User: Which surface of this TetR/AcrR family transcriptional regulator from Chloroflexota does the 74-residue minibinder cover?

Target: MSQELLIGANRRRPGRRPLVLGNAEDTRRAIFQHAMRLINERGYEAVSMSDIAHAAGLTKATLYYHFPSKADLLTSGALDLLRRVQRDIERVVNDRSLSVRQRLERLAIERQSRPLAAAYNAAMMDAAMRQLSEDQQAQLREAFARLHAPLLHLVKEGIATGELRAVDPEVIALAFRRLFTEWSSPPCDEDRTTLTRALLETFFHGVAGAQRA

Starting binder: MSKKEKKIRKFLEEFRKFQSSPEVTEKFEKAFEELLKEDPNPDEAIIVAAVYADSPEALDFLKKMAKEIKKEEE

The predicted pose of the binder on its target:
């Protein structure tokens, strides 16, 4: 039995530490969601910590307790989001009850249907990231890179099974990311399902047709 | 020049208008000219362009084109 579990049980009494264990984490995620929405609407420089506190229903003092700065809010919130996205990708990629194509389709649909992903404005986020320190930018770049590995492994599996054309798996993985997971504009008036279906047909036809006579 | 090649070259000209980096755009044009030697279909052209897209507007254009191609197939 691990010593951490025994110590943790004594120190983790629920009634005495709800803010540290569960409540604070949920509060930080809610704050991040409000901040991302405001930044997407107005731009990074136009959004103050006071604006974020107001949108989240918090005092400015309570906001600063969770995040010492707007840059720290953006960095820690984005890292938490990317870690959750990584877990979701790994769950789908590792579902061996599905074909490679079915797993890629599930990934595309899940990426397009999530509210934060759908509201994600790549240009606004690039501008916001440039306001971060070099260390913060590096942490985010590494977190984005960790999303790539499970997708790349799935693509390599698809090439090995013959479901995907035998071309450079990095090209296939990058094209998939660009079409389904990166640089989404605001939704157009069209049904998301129709757009996603068209993009999936383009993707699979394009990677199946890459090896021609 | 084939009808298919003309359509793909028109796609290149429109896509380029949405690119932001001259360096990335130059790499794209070189890759695209190599692709044209292989007699590609429009979906293959979209895949290559997606690799080199360097702005949200470029990606939006690609998504619009993919949708329009599927409409024509109906």
């Amino acid at each position: 039995m691990s010593q951490e579990l025994l110590i943790g049980a004594n120190r983790r009494r629920p009634g005495r530490r709800p803010l540290v264990l569960g409540n604070a984490e949920d509060t930080r995620r809610a704050i991040f969601q409000h901040a991302m929405r405001l930044i997407n609407e107005r731009g990074y420089e136009a959004v103050s910590m006071s604006d974020i506190a107001h949108a989240a229903g918090l005092t400015k003092a309570t906001l600063y307790y969770h995040f010492p700065s707007k840059a720290d809010l953006l960095t820690s919130g984005a890292l938490d989001l990317l870690r959750r996205v990584q877990r979701d990708i790994e769950r789908v990629v590792n579902d061996r009850s599905l074909s490679v194509r079915q797993r890629l389709e599930r990934l595309a649909i899940e990426r397009q249907s999530r509210p934060l992903a759908a509201a994600y404005n790549a240009a606004m986020m690039d501008a916001a990231m440039r306001q971060l320190s070099e260390d913060q930018q590096a942490q985010l770049r590494e977190a984005f890179a960790r999303l790539h590995a499970p997708l790349l492994h799935l693509v390599k599996e698809g090439i090995a099974t013959g479901e995907l054309r035998a071309v450079d798996p990095e090209v296939i993985a990058l094209a998939f990311r660009r079409l389904f997971t990166e640089w989404s504009s605001p939704p157009c008036d069209e049904d998301r399902t129709t757009l996603t279906r068209a993009l999936l047909e383009t993707f699979f036809h394009g990677v199946a047709g890459a090896q021609r006579a | 020049m084939s009808k298919k090649e003309k359509k793909i070259r028109k796609f290149l000209e429109e896509f380029r208008k949405f690119q932001s980096s001259p360096e990335v755009t130059e790499k794209f044009e070189k890759a695209f000219e190599e692709l044209l030697k292989e007699d590609p279909n429009p979906d293959e052209a979209i895949i290559v362009a997606a690799v080199y897209a360097d702005s949200p507007e470029a990606l939006d254009f690609l998504k619009k084109m993919a949708k329009e191609i599927k409409k024509e197939e109906e």

Model: It covers a largely helical patch near the target's C-terminus, where Ala175, Leu179, Leu199, Thr202, Phe203 and Gly206 are bordered by Arg178, Glu190, Glu201 and His205. The binder meets it mainly with its third and fourth helices. All structures here are computed, and every statement about binding comes from prediction, not measurement. Each round mutates the incumbent, the best design so far, and is compared with it.

User: What happens when the binder takes Asn41Thr and Ala50Val?

Model: Computed binding goes up, and this variant becomes the incumbent. In helix 3, Ala50 rests on the target's Ala175 and Leu179. Val50 keeps those contacts and adds Arg178, through packing and a backbone hydrogen bond. In the preceding loop, Thr41 gives up asparagine's contact with target His205. The larger nonpolar side chain at 50 is the likelier source of the gain, though neither mutation is tested alone.

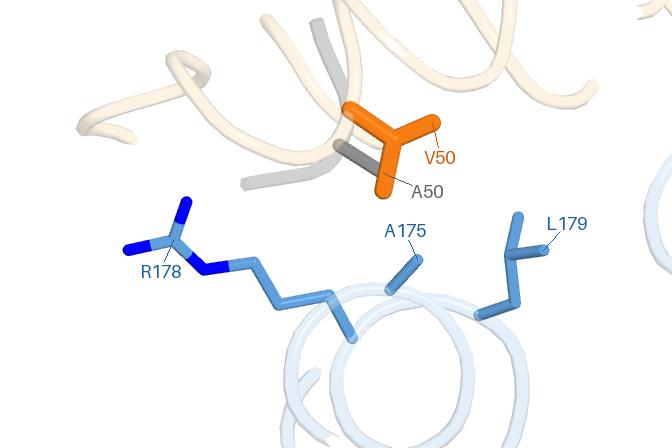
Ala50Val beside target Ala175, Arg178 and Leu179, with the old side chain gray, the new one orange and target residues blue. The close-ups each come from a single predicted structure, whose polar contacts are dashed; the text counts only contacts that most of the models share.

User: What about Asp43Asn with Ile47Ala?

Model: The pair is predicted to be strongly deleterious. Both positions lie in helix 3, where Asp43 hydrogen-bonds to target His205 and Ile47 sits against target Thr202, Phe203, Gly206 and Val207. Alanine would leave much of that nonpolar patch uncovered, but the variant cannot be placed reliably, so this is an inference from the old contacts.

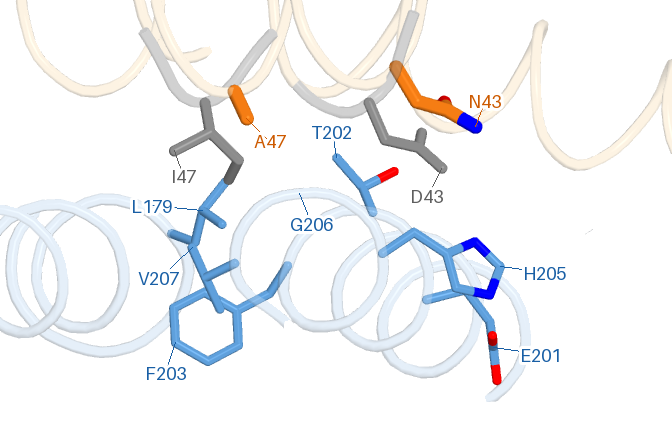
Ile47Ala and Asp43Asn near target Thr202, Phe203, His205 and Gly206, overlaid on the earlier design's pose.

User: And Asp43Thr, Glu44Lys and Ile47His together?

Model: They rank far worse, and the model finds no dependable binding arrangement. The binder's Glu44 forms a salt bridge with target Arg165, which lysine could turn into repulsion. Histidine brings a polar ring to Ile47's nonpolar site, and threonine may not preserve Asp43's hydrogen bond. Any of these could contribute.

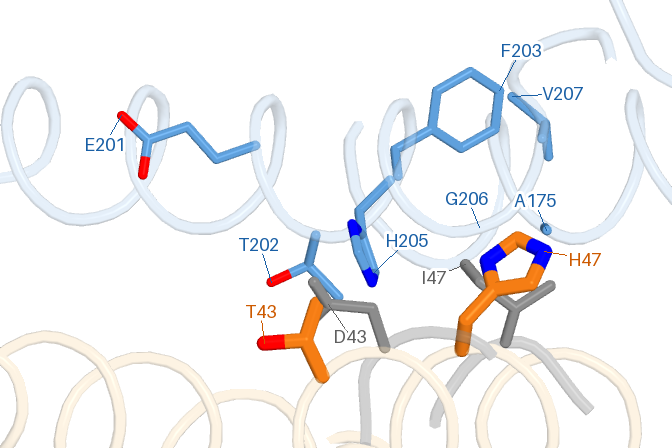
Ile47His and Asp43Thr with target Thr202, Phe203, His205 and Gly206.

User: How does Asp43Trp fare alongside Leu59Val?

Model: Computed binding drops steeply, leaving the binder's position uncertain. Leu59, in helix 4, lies against the target's Arg178 and Trp183, and the shorter valine may fall short of them. Tryptophan could also be too bulky for Asp43's place beside target Thr202 and His205.

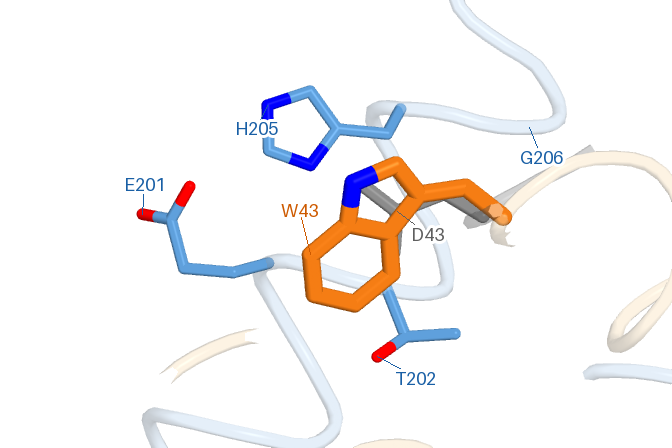
Asp43Trp with target Glu201, Thr202, His205 and Gly206.

User: What does Ile47Ala do when paired with Ala53Gln?

Model: This variant is predicted to bind much more weakly, and no trustworthy complex emerges. Ala53, in the loop after helix 3, hydrogen-bonds to target Arg178 through its backbone, which glutamine could also do in principle. Ile47Ala has now appeared in two large losses, which points toward the missing nonpolar bulk without proving it.

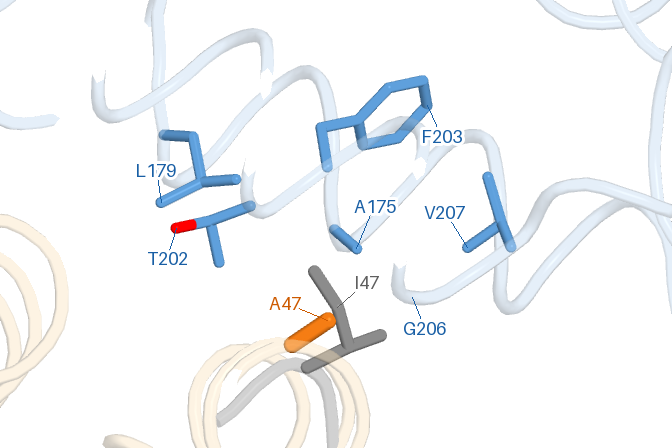
Ile47Ala near target Thr202, Phe203, Gly206 and Val207, superimposed on the earlier design's pose.

User: How about Ile47Met with Asp54Leu?

Model: It ranks far worse, with no credible placement on the target. Methionine is nonpolar, but unbranched and flexible, so it may fit against target Phe203 and Gly206 less well than isoleucine. The binder's Asp54 has no consistent target contact, though putting leucine in that loop might disturb the binder itself.

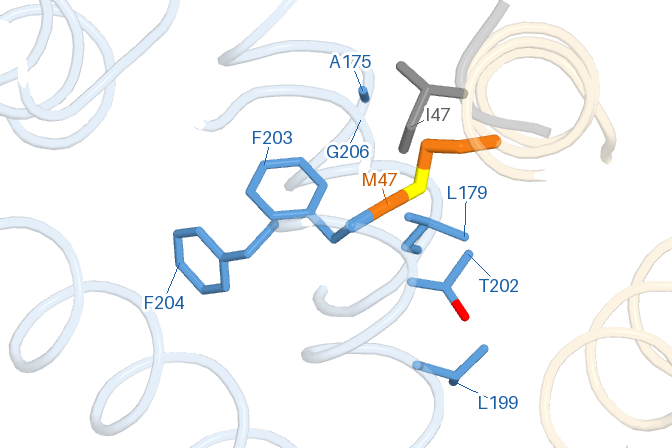
Ile47Met among target Leu179, Thr202, Phe203 and Gly206.

User: What follows from Glu44Phe and Ile47Gln?

Model: Computed binding goes down sharply, and the geometry of the complex is unresolved. Phenylalanine cannot replace Glu44's salt bridge to target Arg165, while glutamine would put an amide against the nonpolar surface that Ile47 covers. Either could unsettle helix 3.

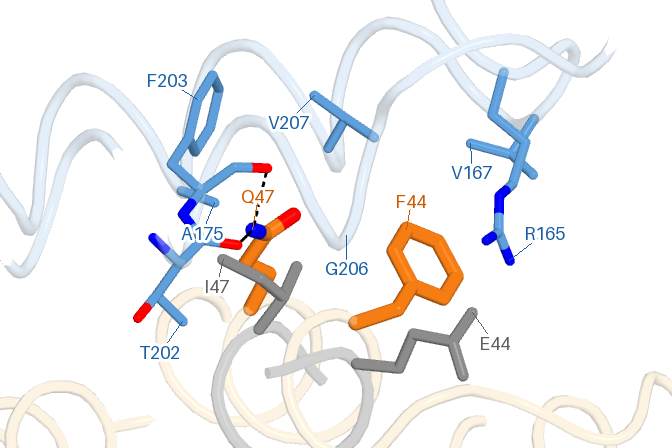
Ile47Gln and Glu44Phe with target Arg165, Thr202, Phe203 and Gly206.

User: And Glu44Tyr, Ser55Leu and Pro56Met?

Model: The combination is predicted to be highly deleterious, and yields no reliable pose. In the incumbent, Ser55 makes no lasting target contact and Pro56 only grazes target Trp183, so losing Glu44's charge is the clearest cost at the interface. Serine and proline also suit the start of a helix, so replacing both might affect helix 4.

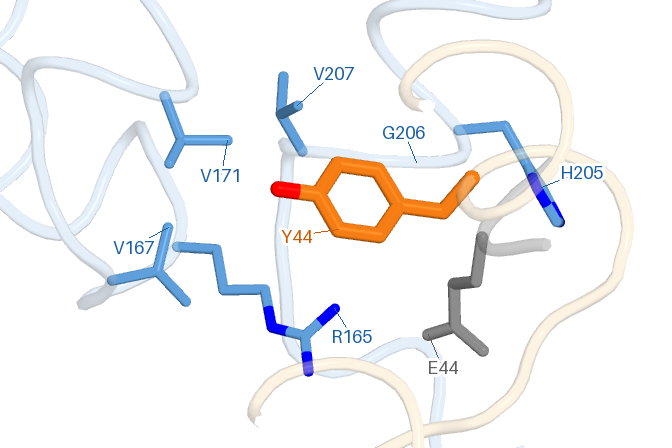
Eyeing the site of Glu44Tyr, this close-up shows target Arg165, Val167, His205 and Gly206.

User: What comes of Ile47Gln with Tyr52Phe?

Model: The variant ranks worse, and the binder docks differently. Gln47 leaves isoleucine's patch and just brushes target Ala61. At the end of helix 3, Tyr52 only skims target Arg178, whereas Phe52 lies against target Tyr64 and Tyr65. These contacts belong to another part of the target, so they do not show that phenylalanine suits the original site.

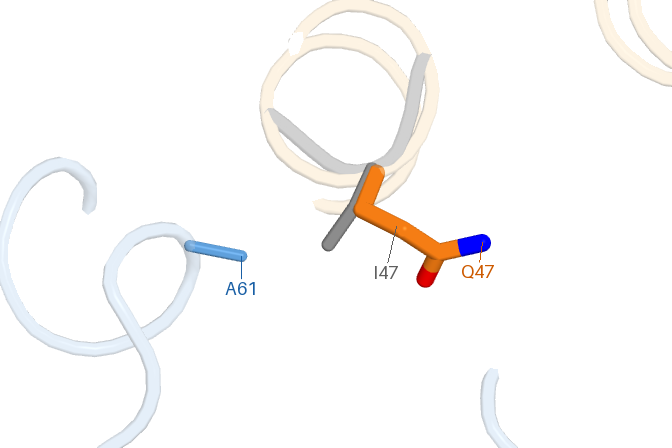
Ile47Gln near target Ala61, with the old binder overlaid on the variant's pose.

User: What do Asp60Glu and Lys70Arg do?

Model: Together they are predicted to be neutral, so the incumbent stays. In helix 4, Arg70 gains a salt bridge to target Glu201 and a hydrogen bond to target His205, but drops lysine's packing on Thr202. Glu60 loses aspartate's hydrogen bond to the backbone of target Ser185, and the bridge from binder Lys67 to target Glu190 also disappears. Gains and losses may simply cancel.

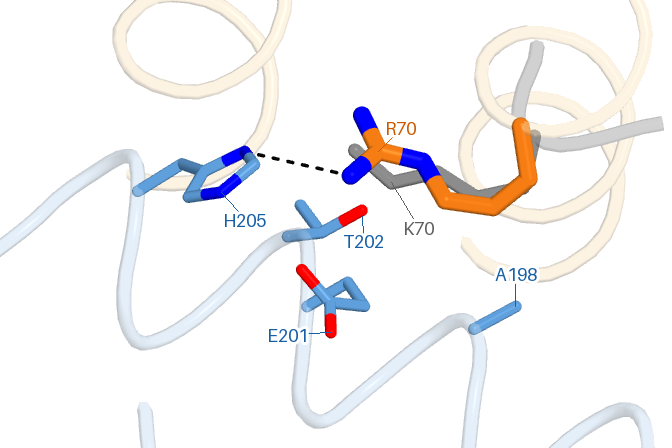
Lys70Arg with target Ala198, Glu201, Thr202 and His205.

User: How do Leu59His, Lys63Met and Ala66Tyr fare?

Model: Computed binding falls a long way, with no convincing docking. All three sit in helix 4. Lys63 lies along target Leu179 and Leu199 and hydrogen-bonds to the backbone of target Trp183; methionine could mimic the packing but not that bond. Tyrosine may be crowded where Ala66 meets target Thr202, and histidine alters Leu59's contact surface.

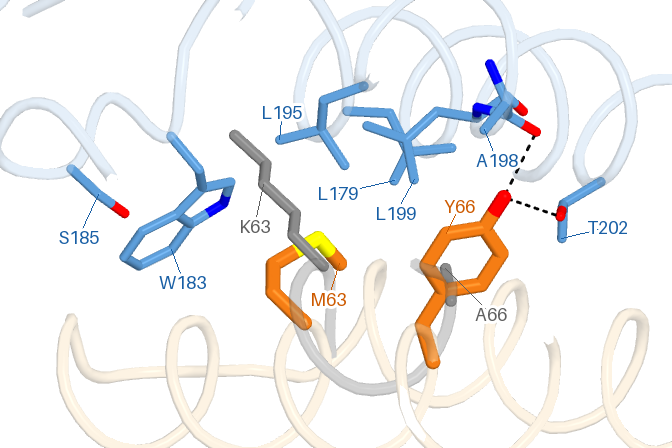
Lys63Met and Ala66Tyr with target Leu179, Trp183, Leu199 and Thr202.

User: What about Asp43Leu and Asp60Gln?

Model: Much weaker binding is predicted, and the binder has no well-defined position. Leucine's side chain cannot make Asp43's hydrogen bond to target His205. Glutamine may lose Asp60's bond to target Ser185, but Glu60 lost it in a neutral round, so position 43 is the stronger suspect.

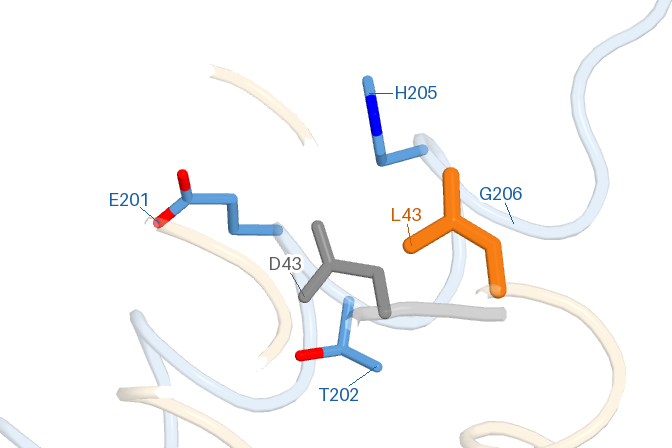
Asp43Leu beside target Glu201, Thr202, His205 and Gly206.

User: And Ala53Leu with Leu59Asn?

Model: That pair ranks far worse, without a pose that can be trusted. Both original residues touch target Arg178. The short, polar asparagine would probably surrender Leu59's packing there and on target Trp183, while leucine adds bulk to the loop at 53.

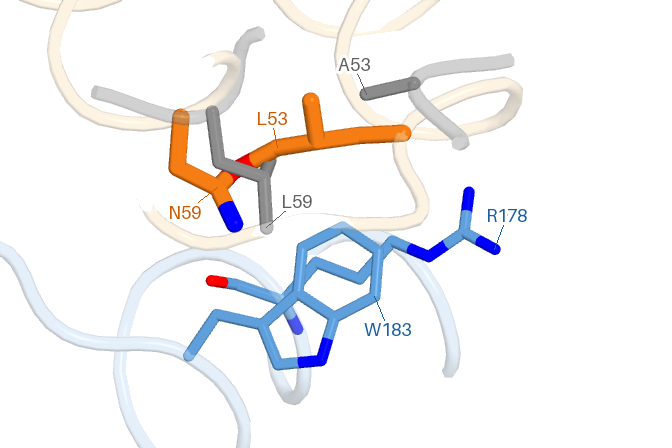
Leu59Asn and Ala53Leu near target Arg178 and Trp183, laid over the earlier design's pose.

User: What is the result of Asp43His, Pro56Lys and Lys67Leu?

Model: The trio is predicted to be beneficial and becomes the incumbent. His43 still packs against target Thr202 and His205, but hydrogen-bonds to Thr202 instead of His205. Lys56 makes fuller contact with target Trp183 than proline does. Leu67 still touches target Glu190 but loses Leu195 and the salt bridge, and the binder's Lys71 takes over the pairing with Glu190. The credit cannot be divided among the three.

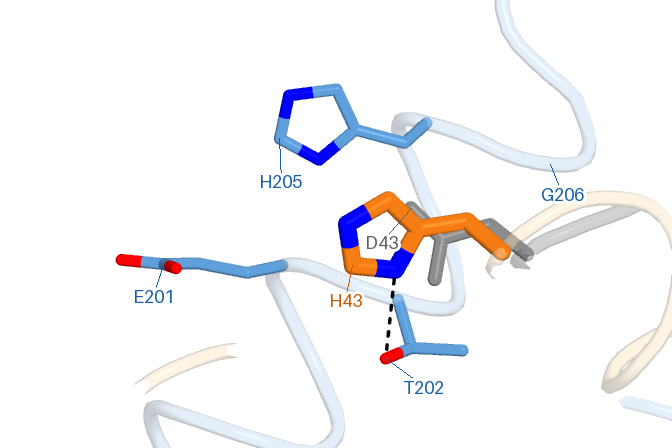
Asp43His with target Glu201, Thr202, His205 and Gly206.

User: How does that design respond to Ala53Leu and Leu67Ile?

Model: Computed binding goes down. Leu53 packs against target Arg178 but lacks alanine's backbone hydrogen bond, while Ile67 keeps target Glu190 and adds Leu195. Elsewhere, binder Leu59 loses Arg178, and binder Lys63 trades its packing and hydrogen bond with target Leu179 for contact with Pro187 and Leu195. The loosened hold around Arg178 and Leu179 plausibly outweighs the additions.

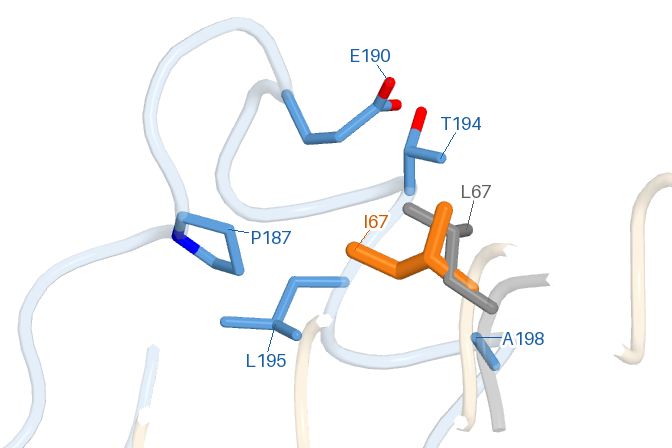
Leu67Ile near target Pro187, Glu190, Leu195 and Ala198.

User: What happens with Leu59Arg and Lys70Tyr?

Model: The variant is predicted to bind more tightly and takes over as incumbent. Arg59 leaves target Trp183 but keeps packing on Arg178, despite their like charges, and forms a salt bridge with target Glu182. Tyr70 gives up lysine's bridge to target Glu201 and spreads across Arg197, Ala198 and Glu201. Binder Asp60 also gains a hydrogen bond to target Ser184, and binder Lys63 bonds to the backbone of target Arg178 and Glu182. Either mutation could drive the gain.

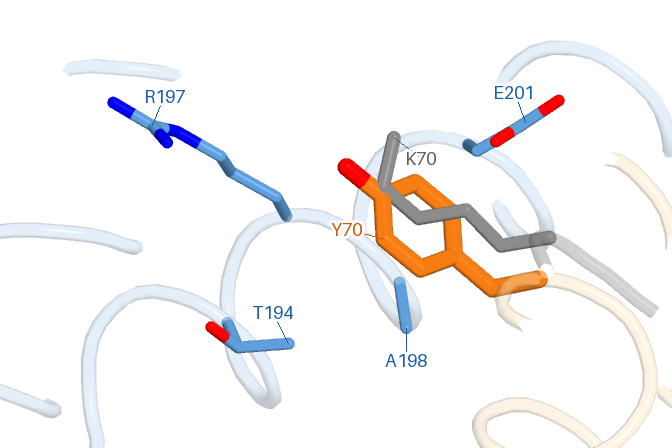
Lys70Tyr with target Thr194, Arg197, Ala198 and Glu201.

User: And Asp60Gly, Leu67Tyr and Tyr70Asn?

Model: They rank worse, so the incumbent stands. Gly60 loses the hydrogen bond to target Ser184, as does binder Lys63. Tyr67 hydrogen-bonds to target Glu190 but loses Pro187, and binder Lys71's bridge to Glu190 goes. Asn70 bonds to target Thr202 and the Ala198 backbone, yet no longer covers Arg197 or Glu201. The new hydrogen bonds apparently do not make up for these losses, and glycine may also weaken helix 4.

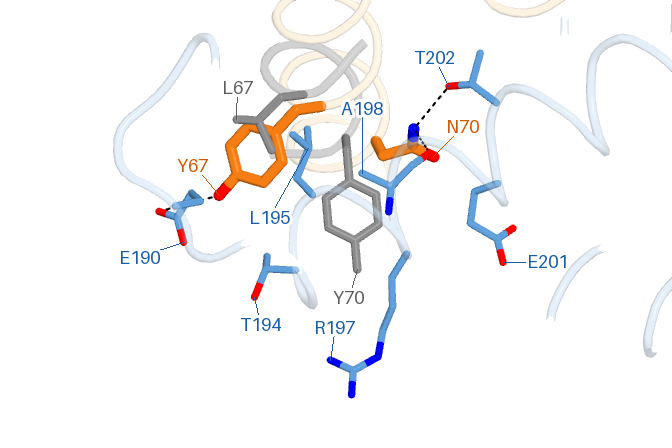
Leu67Tyr and Tyr70Asn with target Glu190, Arg197, Ala198, Glu201 and Thr202.

User: Which design is best overall?

Model: The one carrying Asn41Thr, Asp43His, Ala50Val, Pro56Lys, Leu59Arg, Lys67Leu and Lys70Tyr. It ranks far better than the start, and its interface is predicted with confidence.

Final binder: MSKKEKKIRKFLEEFRKFQSSPEVTEKFEKAFEELLKEDPTPHEAIIVAVVYADSKEARDFLKKMALEIYKEEE

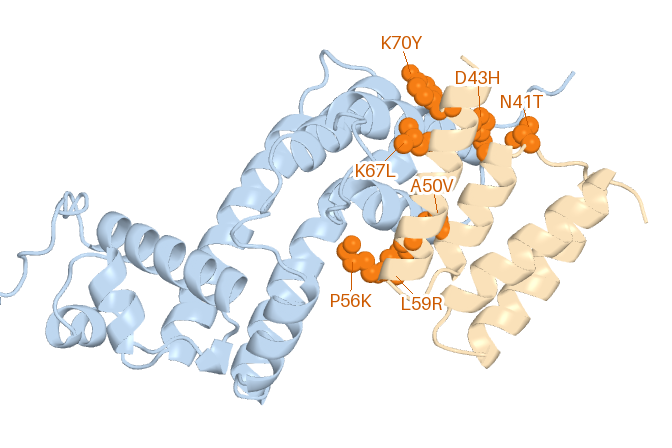
The whole final complex, with the target pale blue, the binder pale orange and side chains that differ from the start as orange spheres.

User: So what does this target want from a binder?

Model: The predictions favor a closely fitted nonpolar center with polar contacts around it, though every round combines mutations, so individual preferences are inferred.

In helix 3, they favor branched nonpolar side chains: Ile47 against target Thr202, Phe203 and Gly206, and Val50 against Ala175, Arg178 and Leu179. Beside them, His43 both packs on and hydrogen-bonds to target Thr202, and acidic Glu44 pairs with target Arg165. The binder's backbone at 50, 51 and 53 holds target Arg178, with a small alanine favored at 53.

In helix 4, they favor long, positively charged side chains: Lys56 toward target Trp183, Arg59 toward Glu182, Lys63 across Leu179 and Leu199 to nearby backbone, and Lys71 toward Glu190. Asp60 bonds to target Ser184, little Ala66 sits against Thr202, and Leu67 and aromatic Tyr70 cover the surface around Ala198.

The predictions argue against replacing Ile47 or Glu44, enlarging Ala53, or putting valine, histidine or asparagine at 59, since every variant doing so ranks worse. At 43, asparagine, threonine, tryptophan and leucine appear only in large predicted losses. An added contact is also no guarantee of a computed gain when established ones are lost around it.